# Minibinder design against a bacterial Cro/Cl family transcriptional regulator

Target sequence: MEPLLRAVSLAGGQTALARRIGKTQSHVAQWLRRGRVGPTACIPIETALGGQVTRYELRPDVFGKPPPSSPPWPSEALR

Starting binder sequence: SNFLLMALIRGEGVRVSDLSREELAEVVRDLRRELRRARRRGVVDDELEELLEDLEDIEHRYIKRGNYDEAKFYLEAAIRRGARYIERQ

Backbone model:
Amino acid sequence: MEPLLRAVSLAGGQTALARRIGKTQSHVAQWLRRGRVGPTACIPIETALGGQVTRYELRPDVFGKPPPSSPPWPSEALR
Amino acid sequence: SNFLLMALIRGEGVRVSDLSREELAEVVRDLRRELRRARRRGVVDDELEELLEDLEDIEHRYIKRGNYDEAKFYLEAAIRRGARYIERQ
């Protein structure tokens, strides 16, 4: 829940986050109700927010642990 | 007709990374069908609904746009998370 709330805050609201990642405000509201973001939105959120909220924070059950180094987010970040 | 899906769930010599584009779409359709069947049996579960939404994204955001590597990653995760909802043959 906390990483998703932080992403919403950093984007400037639910509608603002949704617009930046190609979703609707209703999708974001549903994630908030469930307490977690959908896995397919994690990389778009991370990218949109410049890595301030990562896929590893949003869905550790899907993406596992971050790599040992903390690089800029290259294309192989699909790990 | 869900042979590939069952082989993937059981780990029987097939991996999502090895699927053709047509096989990828087939597995998405089969997994969606099996999850909808679970819902019709009365399963009420936020993860089940999330999985159904993930499959829509996998098909429309990734497969149809040619992003097959991403689609494969998300489908593999969806199969792992969805296996418990699917009756084995």

All structures and binding effects described here were computed, and none was measured.

## Step 1: D46E

D46E was predicted to be deleterious. In binder helix 3, Asp46 had formed a salt bridge with target Arg33 and rested against target Arg34. Glutamate kept the charge but added a methylene, and the model could not place the variant reliably. The starting design remained the reference.

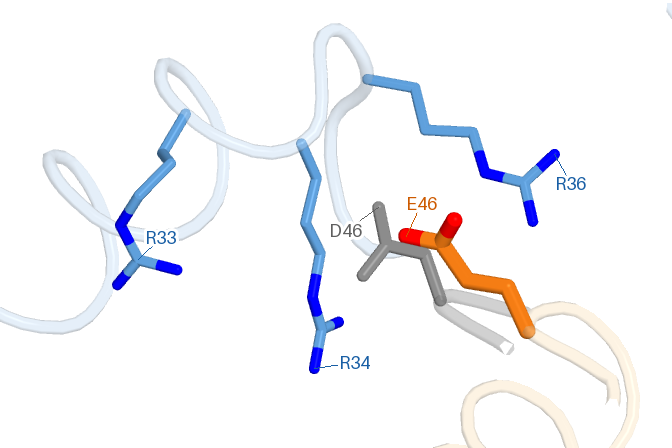
D46E near target Arg33, Arg34 and Arg36, with the old side chain gray, the new one orange and target residues blue. Dashes in these pictures mark polar contacts in a single prediction; the text goes by what most predictions agree on, which may be fewer bonds.

## Step 2: Y62A

The modelled interaction got weaker with Y62A. Tyr62, also in helix 3, had lain against target Thr40 and hydrogen-bonded to its backbone. Alanine has neither the ring nor the hydroxyl, which may explain why no dependable binding arrangement emerged.

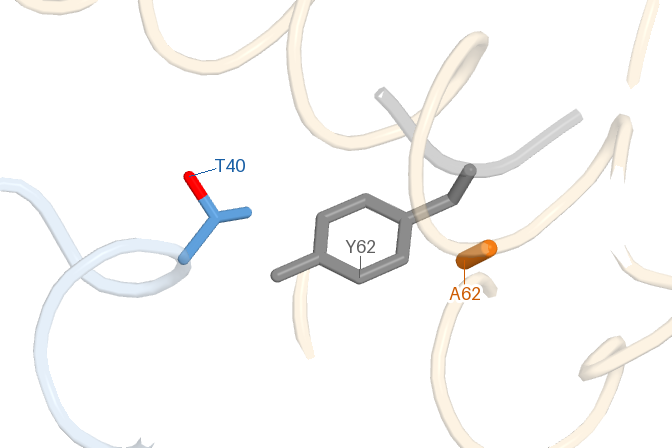
Y62A beside target Thr40.

## Step 3: E47D

E47D was computed to be favorable and became the reference. Glu47 in helix 3 had only grazed target Arg36, whereas Asp47 formed a salt bridge with it. The shorter side chain probably held its carboxylate in a better position. Binder Glu50 also gained contact with target Gly38.

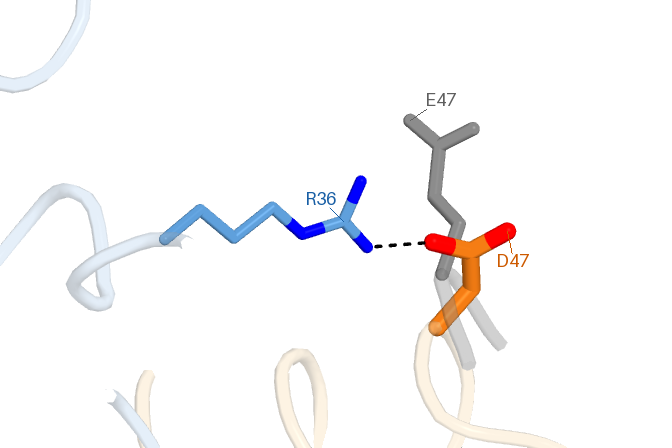
E47D beside target Arg36.

## Step 4: A77F

A77F scored above the reference and was carried forward alongside E47D. Ala77 in helix 4 had made no persistent contact, but the phenylalanine ring reached target Pro39 and Val62. Covering these nonpolar side chains apparently outweighed the loss of binder Glu50's contact with target Gly38.

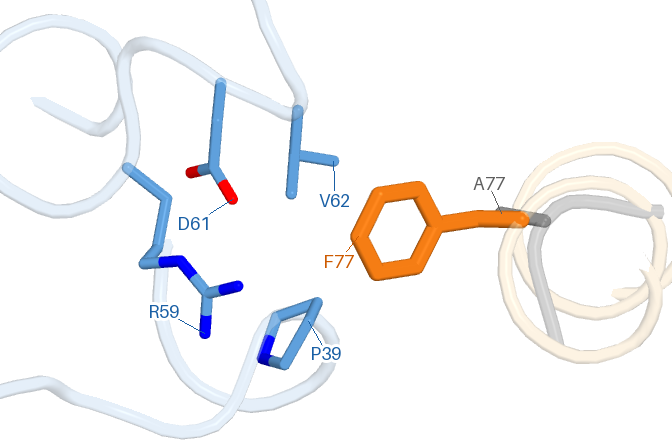
A77F with target Pro39, Arg59, Asp61 and Val62.

## Step 5: D57Y

By the model, D57Y made binding far less likely. Asp57 in helix 3 had paired with target Lys23 while both touching and hydrogen-bonding to target Thr40. A bulky, neutral tyrosine seemed a poor substitute in this polar site, and the variant's placement was uncertain.

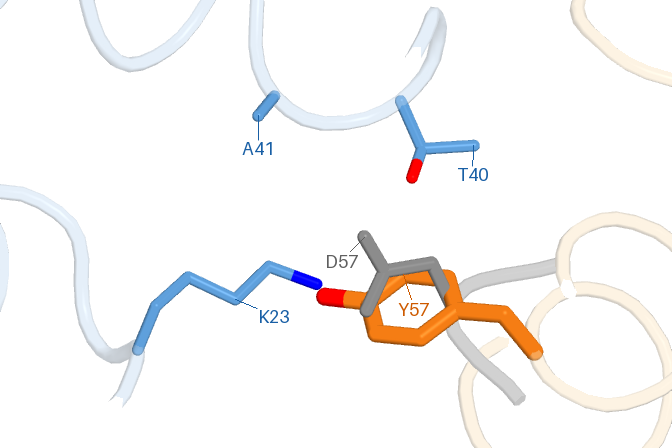
D57Y with target Lys23, Thr40 and Ala41.

## Step 6: F73V

F73V was computed to be strongly unfavorable. Phe73 in helix 4 had nestled against target Val62 and Phe63, while Val73 merely brushed target Ile43. Binder Tyr74 gained contact with Ile43, but binder Asp46 lost target Arg33 and Arg34, and binder Arg61 lost target Pro44. Such scattered changes suggested that the binder shifted without its aromatic anchor.

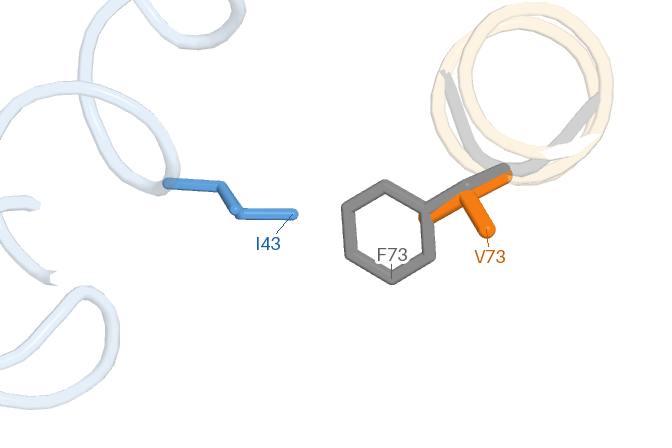
F73V near target Ile43, with the old binder superimposed on the new pose.

## Step 7: Y74Q

Y74Q scored far below the reference. Tyr74 in helix 4 had covered target Pro39, Thr40 and Phe63, a largely nonpolar surface. Glutamine's polar amide was probably ill suited to it, although the model gave no trustworthy complex to inspect.

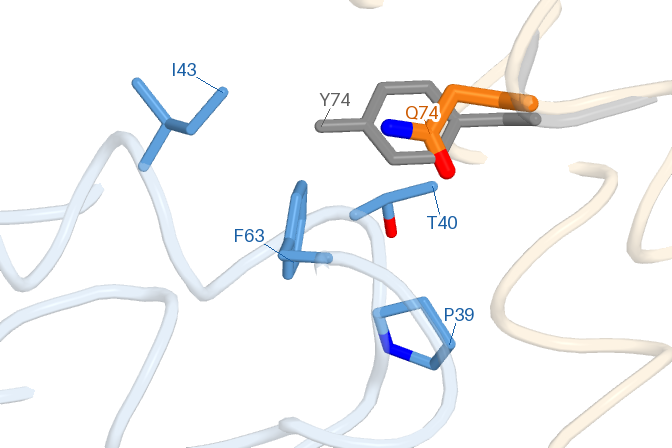
Y74Q with target Pro39, Thr40, Ile43 and Phe63, the variant superimposed on the earlier design's pose.

## Step 8: D46E

Made on the reference carrying E47D and A77F, D46E was again predicted to be deleterious. Glu46 formed a salt bridge with target Arg34, replacing Asp46's bridge to target Arg33 and its packing against Arg34. The longer side chain appeared to be a poorer fit despite its identical charge.

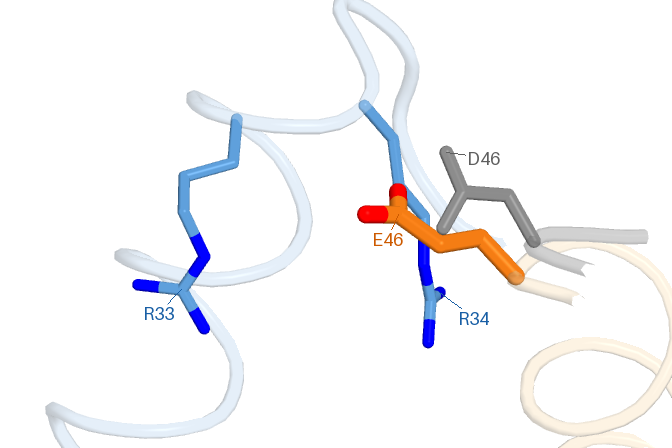
D46E with target Arg33 and Arg34.

## Step 9: E53W

With E53W, the modelled interaction got much weaker. Glu53 in helix 3 had touched target His27 and formed a salt bridge with target Arg34. Tryptophan removed the charge and added considerable bulk. Either could have mattered, and the variant's position was too uncertain to tell.

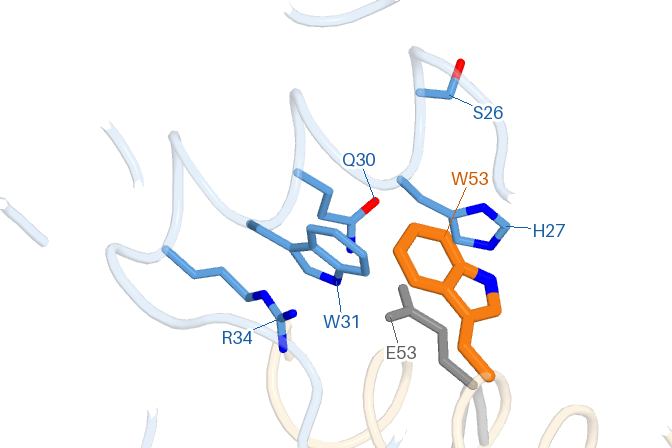
E53W with target Ser26, His27, Gln30, Trp31 and Arg34.

## Step 10: Y74L

Y74L was predicted to be strongly beneficial and joined E47D and A77F in the reference. Leu74 kept tyrosine's contacts with target Pro39 and Thr40 but no longer reached target Phe63. Binder Arg61 left target Pro44, gaining a hydrogen bond to the backbone of target Gly22 and contact with target Lys23. Together with Y74Q, this suggested that position 74 needed a nonpolar side chain, and that a compact one let the binder seat better.

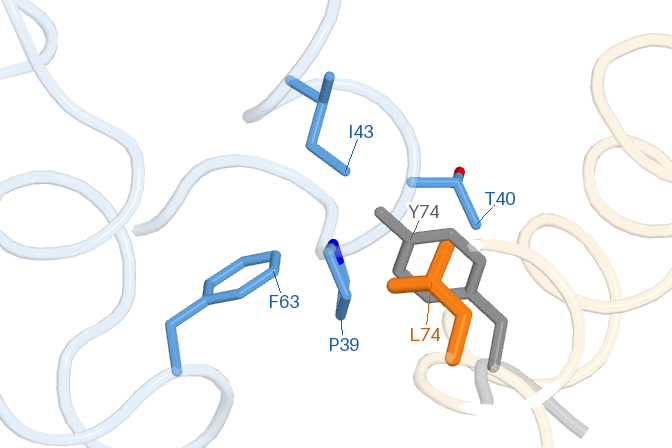
Y74L with target Pro39, Thr40, Ile43 and Phe63.

## Step 11: E50N

E50N left the binder far less likely to bind, by the model. Glu50 in helix 3 had bridged target Arg36 and Arg59 while lying against target Pro39. The shorter, neutral Asn50 instead hydrogen-bonded to target Gln30.

Binder Glu53 traded target Arg34 for a salt bridge with target Lys23, and also touched and hydrogen-bonded to target His27. Binder Arg61 lost Lys23, and binder Phe73 lost target Val62. The new contacts apparently could not replace the arginine pairing.

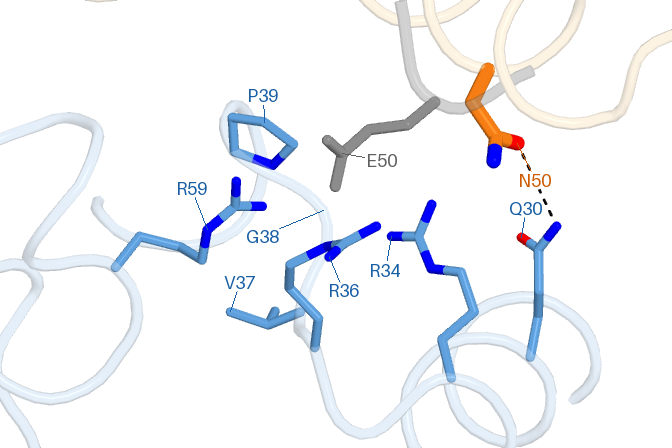
E50N with nearby target residues, including Gln30, Arg36, Pro39 and Arg59.

## Step 12: Y62M

Y62M scored below the reference. Met62 still lay against target Thr40 but lacked tyrosine's hydrogen bond to its backbone, and binder Arg61 lost contact with target Lys23. Nonpolar contact alone seemed insufficient here.

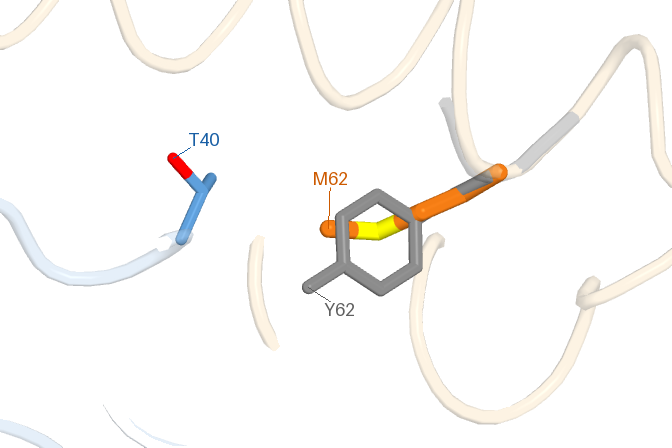
Y62M beside target Thr40, with the old binder superimposed on the new pose.

## Step 13: E50F

A large unfavorable effect was computed for E50F. The ring settled against target Gln30 and Arg34, giving up glutamate's contacts with target Arg36, Arg59 and Pro39. Binder Arg81 also lost its salt bridge with target Asp61. As with asparagine, the missing carboxylate was a likely cause.

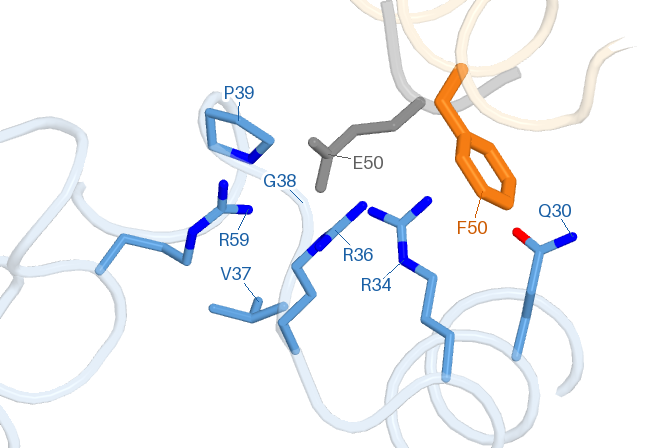
E50F with nearby target residues, including Gln30, Arg34, Arg36 and Arg59.

## Step 14: Y62F

The modelled interaction weakened with Y62F. Phe62 preserved the contact with target Thr40 but not the hydrogen bond to its backbone. Because this mutation removed only the hydroxyl, it was the clearest evidence that the bond contributed.

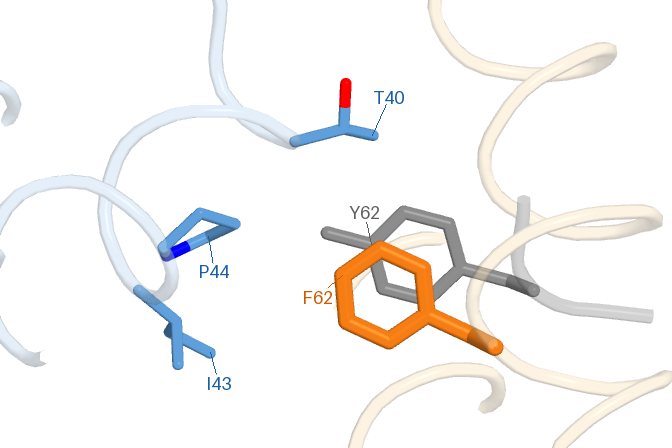
Y62F with target Thr40, Ile43 and Pro44.

## Step 15: E50D

E50D was predicted to be strongly deleterious. Asp50 kept the salt bridge with target Arg36 and added one with target Arg34, but lost target Arg59 and Pro39. Binder Glu53 exchanged Arg34 for a hydrogen bond to target His27. Binder Arg81 lost its bridge to target Asp61, which binder Phe77 now touched. Position 50 thus seemed to need glutamate's length as well as its charge, since none of the replacements engaged Arg59.

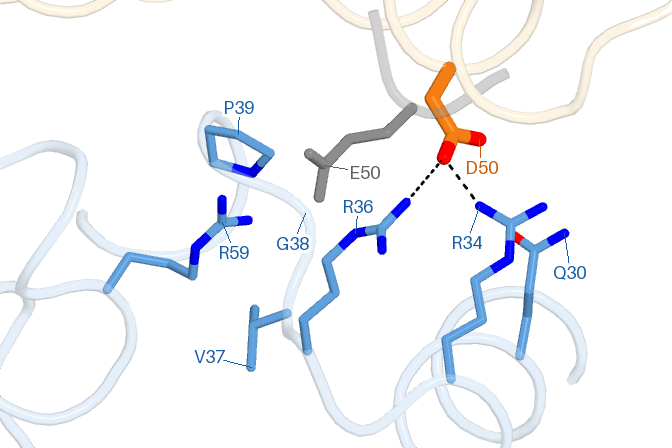
E50D with nearby target residues, including Arg34, Arg36, Pro39 and Arg59.

## Step 16: Y62T

Y62T scored far below the reference. Thr62 lost both the packing and the hydrogen bond with target Thr40, making no lasting target contact. Neighboring binder Arg61 also let go of target Gly22 and Lys23. Threonine's hydroxyl probably sat too close to the helix to stand in for tyrosine's.

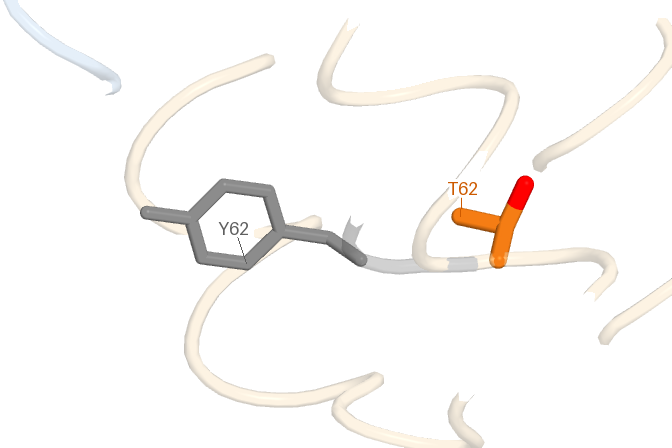
Y62T, with the old binder superimposed on the new pose and no target residue near enough to draw.

## Step 17: E70G

E70G was computed to be unfavorable. Glu70 in helix 4 had only skimmed target Ile43, and Gly70 made no stable contact. So small a change in contacts did not explain the result, though glycine may have loosened the helix.

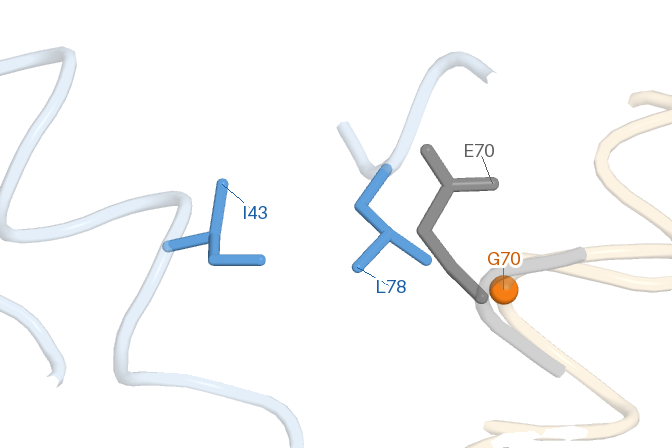
E70G with target Ile43 and Leu78.

## The resulting design

The best design was the reference from step 10, carrying E47D, Y74L and A77F. It scored far above the starting design, and its interface was predicted with confidence.

Final binder sequence: SNFLLMALIRGEGVRVSDLSREELAEVVRDLRRELRRARRRGVVDDDLEELLEDLEDIEHRYIKRGNYDEAKFLLEFAIRRGARYIERQ

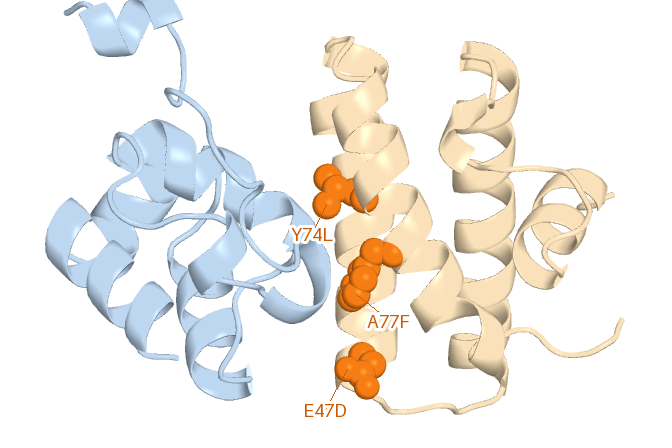
The final complex, with the target pale blue, the binder pale orange and the mutated side chains as orange spheres.

## What the predictions favored for this target

Along binder helix 3, the predictions favored acidic side chains of the right length facing the target's basic residues. Asp47 paired with target Arg36, Glu50 with Arg36 and Arg59, Glu53 with Arg34, and Asp57 with Lys23 and Thr40. Aspartate was also preferred to glutamate at 46, although it was not among the final design's steady contacts. Position 62 favored tyrosine, whose ring and hydroxyl both engaged target Thr40. Binder Asp54 touched target Pro39 and Thr40, and binder Arg61 bonded to the backbone of target Ile21 and Gly22, but neither was varied.

Along helix 4, the predictions favored fitted nonpolar side chains: Phe73 against target Val62 and Phe63, Leu74 against target Pro39 and Thr40, and Phe77 against target Pro39 and Val62. Binder Arg81, also never varied, added a salt bridge to target Asp61.

The modelled results argued against aromatics in place of the acids at 50, 53 and 57, and against shortening Glu50 or replacing Tyr62. They also disfavored a small side chain at 73, a polar amide at 74 and glycine at 70.